# Side-chain replacements in a nanobody against a sulfotransferase family protein

The target was a sulfotransferase family protein from Gammaproteobacteria.

Target sequence: MGDTERLICILGMHRSGTSCVTGSLQQAGLFLGNCHTWNPHNKKGNRENQDFVDLHDDVLAANDGAWDRPPRKAVWSSAQLERAAELLRDNRSESPLGFKDPRTLLVLEGWKRVFPEIQFVGVVRHPNAVAQSLQKRSDMPAEQALTLWYAYNRVLLKEYRKKSFPILCFDEDEALFHRKLDRVAGQLGLNNGRGEQRFYDGQLKTSNSNLQQMERALPWKVKRLYKQILKRCL

Starting nanobody, numbered sequentially rather than by an antibody scheme: DVQLVESGGGLVQPGGSLRLSCAASESISGISSLAWYRQGPGEQRELVAVISKKGRGFYADSVKGRFTISRDNAKNMVYLLMSNLRPEDTAVYYCNRSVRAPWGQGTQVTVSS

A model of the two together, with the target as the first chain:
């Protein structure tokens, strides 16, 4: 039998709540790989395994791209495919293996070649909320942030259309979001983490502040893509 | 974060060998992947070799069979043994954990007859 029987990847644009979803699935039994005490992954709460992130950054760089400069196409070398396979072997466990790195959307075809049975859980957040978060973290101009939001989420929708998978909307009411997340964990055959209640990003807002941020300043392509994805959310 | 300092470069004739060293400021036993990159004159920086936490090396096609990456966690060192060097291997060589981490000064390797 292969190295890992199940591989679950959490897909979503940066700042879309993927860490919250990943943390909750981890509590439900998803194994996120081996941790390092010297430089622990996810010490800032991002729930990213550094080995996967480093691989994805190297793939992007080899295609003249980066997380904020999506390449036209991300071709993986044979060495990069072998690295991915080794990561899966090194992280075998009795539990399903999972990983989260928004860059995965930009380099997705390599993972589908390495592990054709890969399963996905998607996360989407309102484009203006993502843009605001990116501006706050890195002074990114809103127009650039929306362009990136479109580039990442266009791939998310395209992949959904090939074979559907659950997509969660991070902007929903917190209680409803967590009930849907519990349903996803059940659908994935995880233990649902009954002893651990919830993990959430401190940026989840379900109050009037979200309503005040819902302006109609979005480019029509961004607005249309967002509506199309919302129609497919749980 | 950890600082990585490259050394061991120099001038060598085609067919020769060199061993590059990368000294870490902190323990590397917890770092899963470490890598060597290189940048030739007028070229973009490219990945040369990666070594996993368990000591397995992965190589660019251009150097496979000639270069060997290794790590010594007890000494906080990463090495690149380069054999059968060619003029095309002339570059500044860098040790790093990823393309996004801060770059060191690198070490120059020049292969010339």
């Amino acid at each position: 039998m292969g190295d890992t029987e199940r591989l679950i990847c959490i897909l979503g644009m940066h700042r879309s709540g993927t860490s919250c979803v990943t943390g909750s699935l981890q509590q439900a039994g998803l194994f996120l790989g081996n941790c390092h005490t010297w430089n622990p992954h996810n010490k800032k709460g991002n729930r990213e395994n550094q080995d996967f992130v480093d691989l994805h950054d190297d793939v992007l760089a080899a295609n003249d791209g980066a997380w904020d400069r999506p390449p036209r196409k991300a071709v993986w070398s044979s060495a990069q495919l072998e690295r991915a396979a080794e990561l899966l072997r090194d992280n075998r466990s009795e539990s399903p293996l999972g990983f989260k790195d928004p860059r995965t959307l930009l380099v997705l075809e390599g993972w589908k070649r390495v592990f054709p049975e890969i399963q996905f859980v998607g996360v989407v957040r309102h484009p203006n909320a993502v843009a605001q978060s990116l501006q706050k973290r890195s002074d990114m101009p809103a127009e650039q942030a929306l362009t990136l939001w479109y580039a990442y989420n266009r791939v998310l929708l395209k992949e959904y259309r090939k074979k559907s998978f659950p997509i969660l909307c991070f902007d929903e009411d917190e209680a409803l979001f967590h009930r849907k997340l519990d349903r996803v964990a059940g659908q994935l055959g995880l233990n649902n983490g009954r002893g651990e209640q919830r993990f959430y990003d401190g940026q989840l807002k379900t109050s009037n502040s979200n309503l005040q941020q819902m302006e109609r300043a979005l480019p029509w392509k961004v607005k249309r893509l967002y509506k199309q994805i919302l129609k497919r959310c749980l | 974060d950890v600082q990585l300092v490259e050394s061991g470069g120099g001038l060598v004739q085609p067919g020769g060998s060199l061993r590059l060293s990368c000294a870490a400021s902190e323990s590397i036993s917890g770092i899963s992947s470490l890598a060597w990159y290189r940048q030739g004159p007028g070229e973009q920086r490219e990945l040369v070799a990666v070594i996993s936490k368990k000591g397995r090396g992965f190589y660019a096609d251009s150097v496979k069979g000639r270069f060997t990456i290794s790590r010594d966690n007890a000494k906080n060192m990463v090495y690149l043994l380069m054999s059968n060097l060619r003029p095309e291997d002339t570059a500044v060589y860098y040790c790093n954990r990823s393309v996004r981490a801060p770059w060191g000064q690198g070490t120059q390797v020049t292969v010339s007859s």

All structures and binding outcomes here were computed by a predictive model, and none was measured in an experiment.

## S52L and R56H

The first mutant combined S52L and R56H in CDR2 and was predicted to improve binding. The binder's S52 had had no stable partner, whereas leucine lay against target E86 and L87. At position 56, histidine exchanged arginine's salt bridge to E86 for a hydrogen bond and removed a positive charge from beside target R89. Either the added packing or the reduced repulsion could have helped, and both replacements were kept.

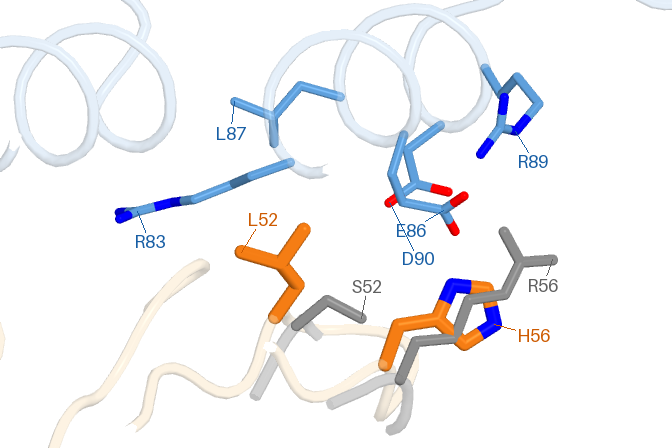
S52L and R56H near target E86, L87 and R89, with old side chains in gray, new ones in orange and target residues in blue. Only one of the repeated predictions is pictured each time, with dashes for its possible hydrogen bonds; the text goes by what most predictions agree on, which may be fewer bonds.

## V50G

V50G, also in CDR2, scored above the best design so far and was carried forward. Glycine gave up valine's contact with target R83, but the binder's S33 now hydrogen-bonded to that arginine. Binder R100 also gained a salt bridge to target D57, while F58 lost its packing against target E86. Removing the valine may have let the surfaces settle into a better polar fit.

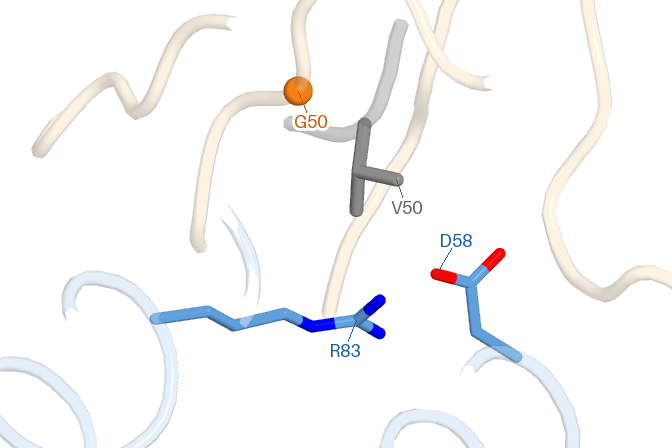
V50G with target D58 and R83.

## S33T and S98M

Pairing S33T in CDR1 with S98M in CDR3 was computed to be strongly unfavorable. S33 had hydrogen-bonded to target R83, and S98 had grazed target D54. The mutant could not be placed reliably on the target, so there were no new contacts to read. A long, nonpolar methionine may have suited that acidic spot poorly, but its effect was not isolated.

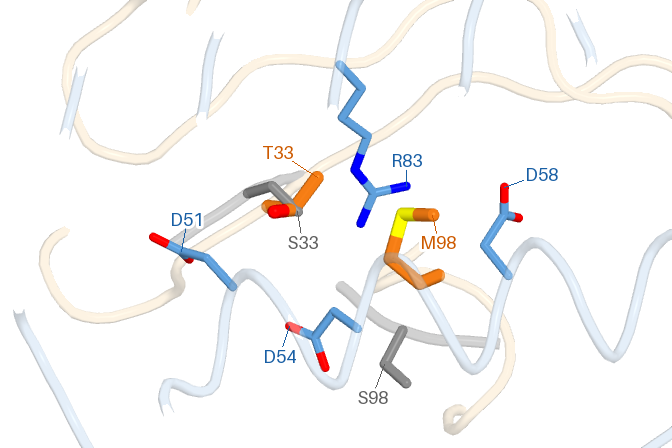
S33T and S98M with target D51, D54, D58 and R83.

## K54A and F58V

The CDR2 replacements K54A and F58V were predicted to impair binding severely. K54 had hydrogen-bonded to the backbone of target D90, and the F58 ring had rested on target E82 and R83. No dependable binding geometry remained, plausibly because the shorter side chains could not reach those partners.

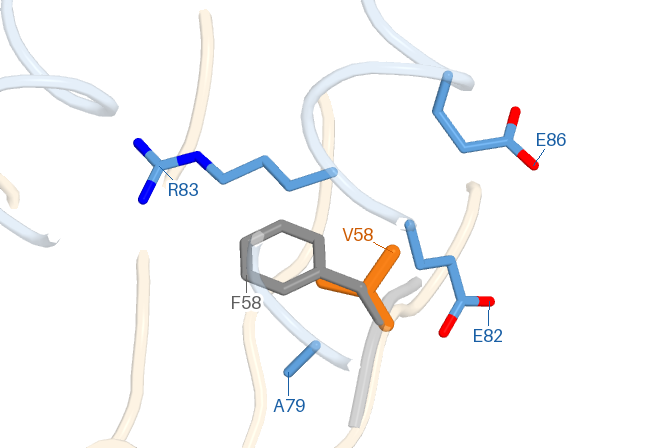
F58V laid onto the earlier design's pose, beside target E82, R83 and E86.

## R100H

R100H in CDR3 was predicted to diminish binding. Histidine still lay against target D57, with a hydrogen bond in place of arginine's salt bridge. Easing the repulsion from target R103 apparently did not compensate, perhaps because the short, rigid ring fitted less well than a flexible chain.

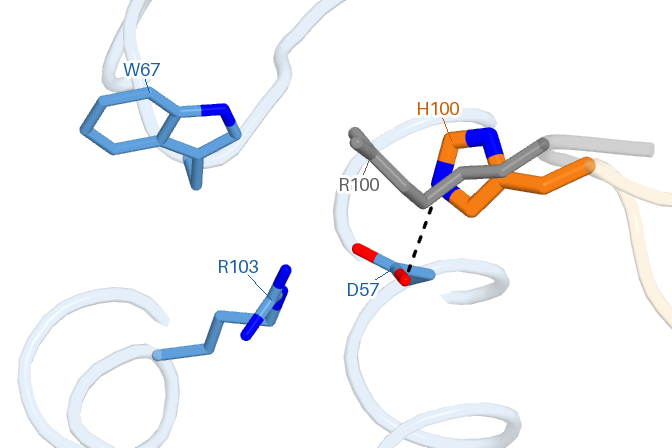
R100H among target D57, W67 and R103.

## S32L and Y59T

Together, S32L in CDR1 and Y59T in CDR2 were predicted to be neutral, and neither was kept. Leucine traded serine's hydrogen bond to target D51 for packing against D51, E86 and L87, while threonine lost tyrosine's light touch on target A79 and E82. The nanobody shifted, gaining a salt bridge from its K53 to target D90 but losing the hydrogen bonds from its S33 and Y37 to target R83 and D58. The gains and losses seemed to cancel.

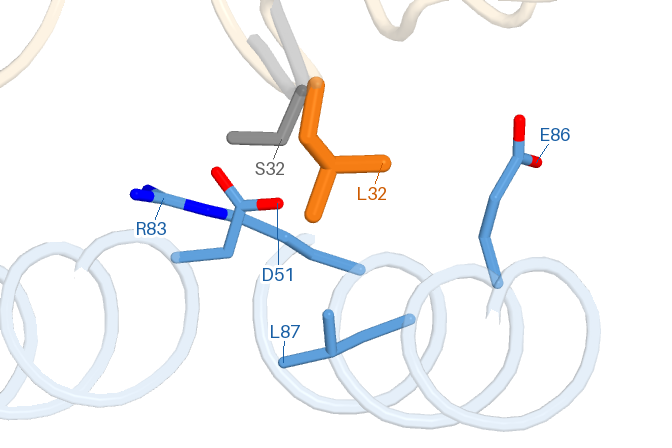
S32L with target D51, E86 and L87, the old binder laid onto the new pose.

## K54N and Y59V

The CDR2 mutant carrying K54N and Y59V scored far below the best design so far and had no well-defined position on the target. Asparagine may have been too short to reach the backbone of target D90 as lysine had. Y59 had only brushed the target, but a valine there could have disturbed the binder's own structure.

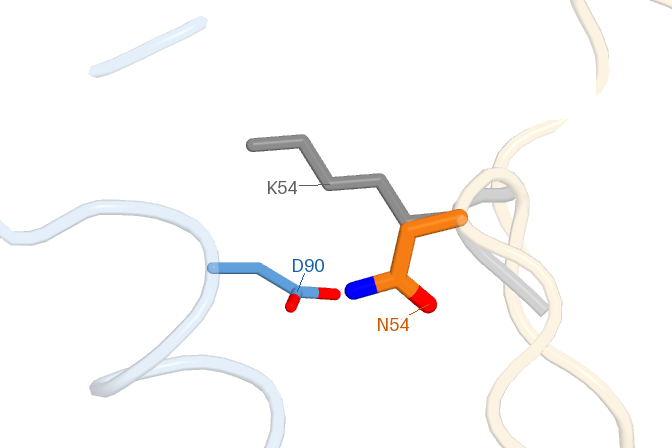
K54N beside target D90, laid onto the earlier design's pose.

## S32R and F58Q

S32R in CDR1 with F58Q in CDR2 was predicted to be highly deleterious. The replacements removed the hydroxyl that had bonded to target D51 and the ring that had covered target E82 and R83. Arginine might seem a natural partner for this acidic surface, but the modelled complex was too uncertain to show whether its bulk or the missing ring was responsible.

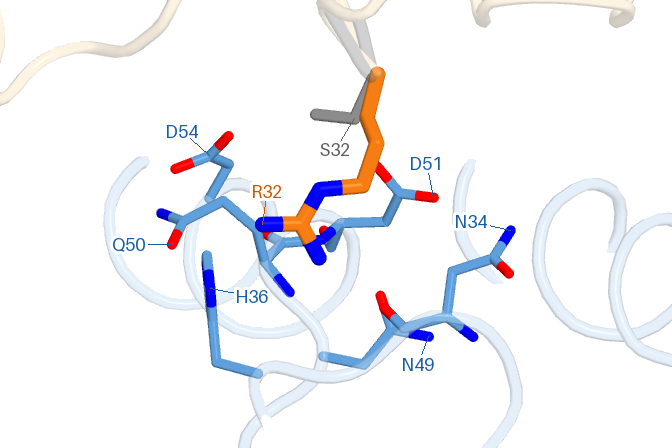
S32R laid onto the earlier design's pose, near target N49, Q50, D51 and D54.

## R100L

R100L in CDR3 scored about level with the best design so far, so arginine stayed. Leucine kept the packing against target D57 but had neither the salt bridge nor the repulsion from target R103. Contacts also appeared elsewhere, including binder L47 against target A79. Set beside R100H, this suggested that aliphatic packing could serve here without a positive charge.

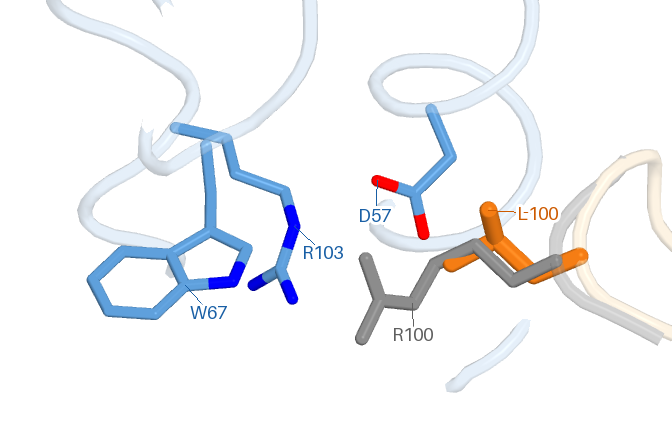
R100L with target D57, W67 and R103.

## L52W and S98Y

Introducing L52W in CDR2 and S98Y in CDR3 was computed to be very unfavorable. L52 had fitted against target E86 and L87, S98 had sat at the edge of target D54, and the mutant yielded no trustworthy complex. One or both large rings probably crowded the interface.

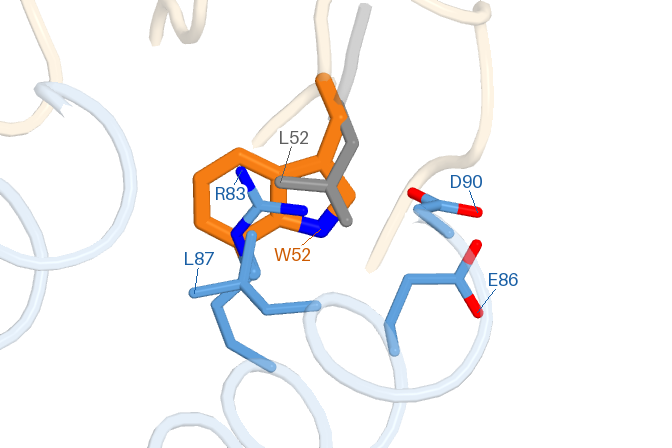
L52W with target R83, E86, L87 and D90.

## S33T and L52S

S33T in CDR1, this time with the CDR2 reversion L52S, was predicted to boost binding, and both replacements were carried forward. Serine gave up leucine's packing but hydrogen-bonded to target D90, which it had not done in the starting design. T33 lost the hydrogen bond to target R83 and only skimmed that residue and D51, while framework L47 settled against target A79 and Q80. The gain could not be assigned to either replacement, though it made S98M the likelier culprit in the earlier S33T mutant.

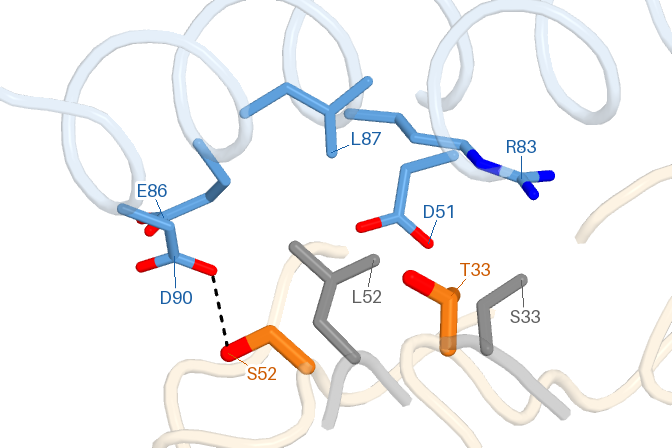
S33T and L52S with target D51, R83, E86, L87 and D90.

## S32Y and R100Y

The mutant with S32Y in CDR1 and R100Y in CDR3 scored below the best design so far. Y32 lost the hydrogen bond to target D51 and found no lasting substitute. Y100 stayed against target D57 without the salt bridge. Since leucine had tolerated losing that bridge, the missing D51 bond or the ring at position 100 seemed the more likely cause.

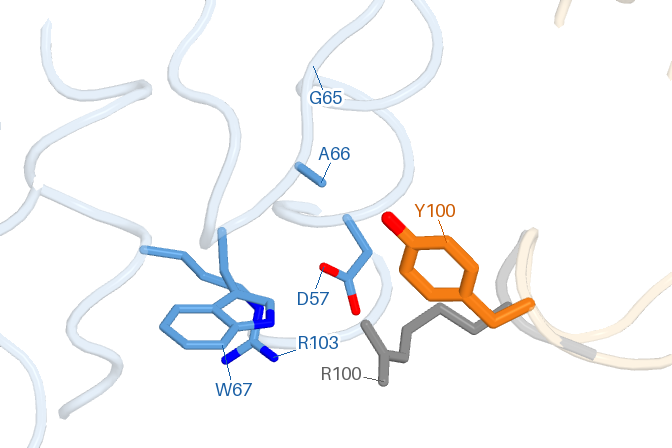
R100Y near target D57, W67 and R103.

## Y59G

Y59G in CDR2 was predicted to diminish binding sharply. Y59 had hydrogen-bonded to target E82 through its backbone, which glycine could in principle also do, yet the mutant had no convincing placement. The side chain may have supported the strand that presented F58, with glycine leaving it too flexible.

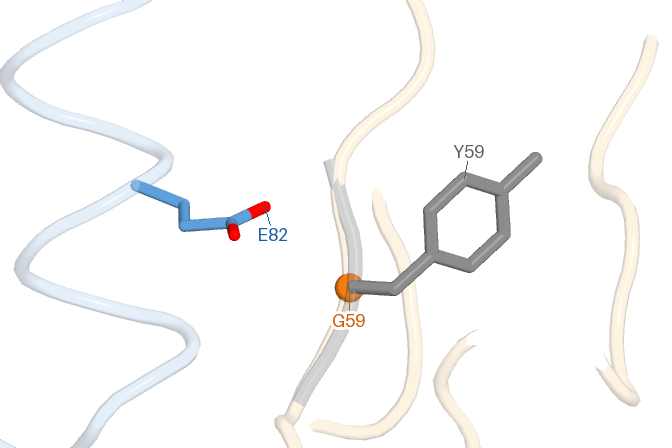
Y59G near target E82, laid onto the earlier design's pose.

## T33S and H56R

The reversions T33S in CDR1 and H56R in CDR2 were computed to be unfavorable. Position 33 kept the same faint contacts. Arginine lay against target E86 as histidine had, and turned a hydrogen bond with target D90 into a salt bridge, but it also brought its charge near target R92. That repulsion, reminiscent of R89 in the starting design, may have outweighed the bridge, although a contribution from T33S could not be excluded.

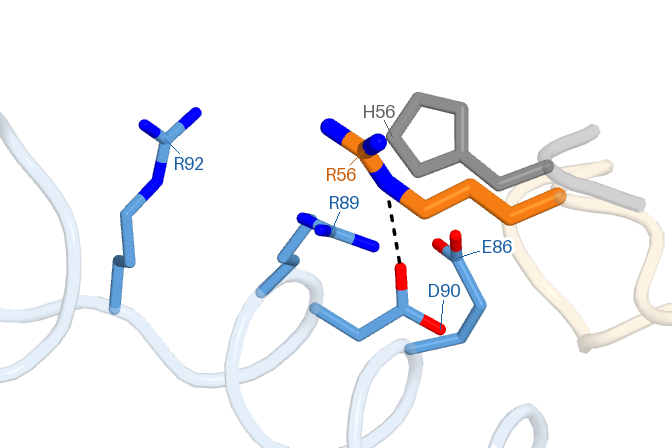
H56R among target E86, R89, D90 and R92.

## H56D and G57K

The adjacent CDR2 replacements H56D and G57K were predicted to impair binding. Aspartate lost histidine's contacts and put a negative charge next to target E86 and D90, a plausible source of the penalty. G57 had lightly touched E86, whereas lysine made no persistent contact.

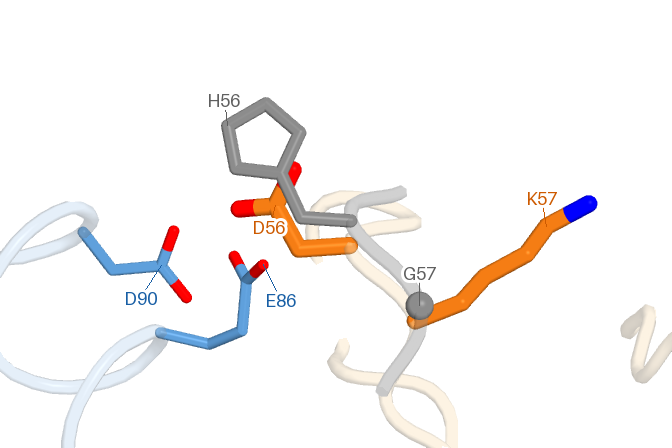
H56D and G57K beside target E86 and D90.

## G57K and V99I

Combining G57K in CDR2 with V99I in CDR3 scored far below the best design so far. Lysine, like glycine, only grazed target E86, and isoleucine kept valine's contacts with target D57, D58 and A61. Binder H56 even gained packing against target R89, so the contacts did not explain the drop.

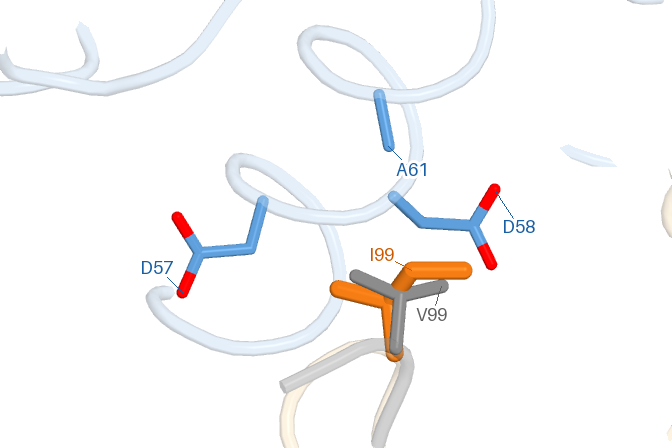
V99I against target D57, D58 and A61.

## S32P

S32P in CDR1 was predicted to be strongly deleterious. Proline touched target D51 but could not donate serine's hydrogen bond, and a new bond from binder T33 to D51 did not rescue it. The S32L mutant had lost the same bond without a net penalty, so proline's constraint on the loop backbone probably mattered too.

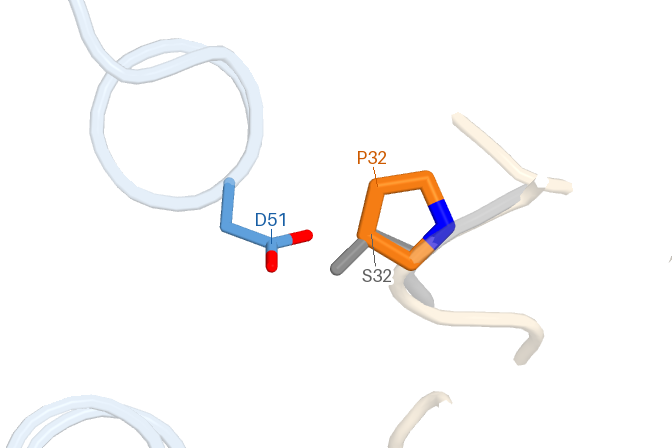
S32P beside target D51.

## The resulting design and what the target favored

The best design overall carried S33T, V50G and R56H, with position 52 back at serine. It scored far above the starting nanobody, and its interface was modelled with confidence.

Final sequence: DVQLVESGGGLVQPGGSLRLSCAASESISGISTLAWYRQGPGEQRELVAGISKKGHGFYADSVKGRFTISRDNAKNMVYLLMSNLRPEDTAVYYCNRSVRAPWGQGTQVTVSS

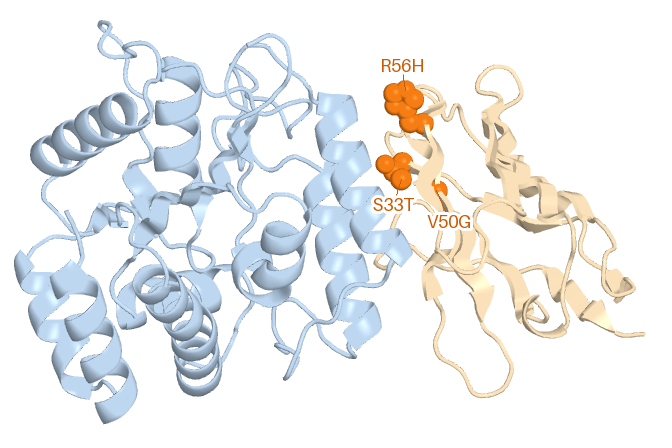
The whole final complex, with the target in pale blue, the binder in pale orange and side chains that differ from the start as orange spheres.

The predictions favored a binder that met this acidic, largely helical surface with hydrogen-bond donors and close packing. CDR2 carried much of the interface: a small hydroxyl at 52, a long lysine at 54 and histidine at 56 converged on target D90, while aromatic F58 covered target E82, R83 and E86. Glycine at 50, near R83, was the only replacement predicted to be beneficial on its own.

Elsewhere, the binder's S32 bonded to target D51, its V99 lay against D57, D58 and A61, and either arginine or leucine at 100 suited D57. Framework residues also took part, with Y37 bonding to target D58, Q44 to D64, D61 to S78 and K64 to E82, and with L47 covering A79 and Q80.

The predictions most directly disfavored proline at 32, glycine at 59 and histidine at 100. Paired replacements argued, less firmly, against shortening K54, removing the F58 ring, enlarging S98, or placing arginine or tyrosine at 32, tryptophan at 52, a full charge at 56 or lysine at 57. Although the site was acidic, arginines lay among its carboxylates, and no mutant that introduced a lysine or arginine was predicted to improve binding.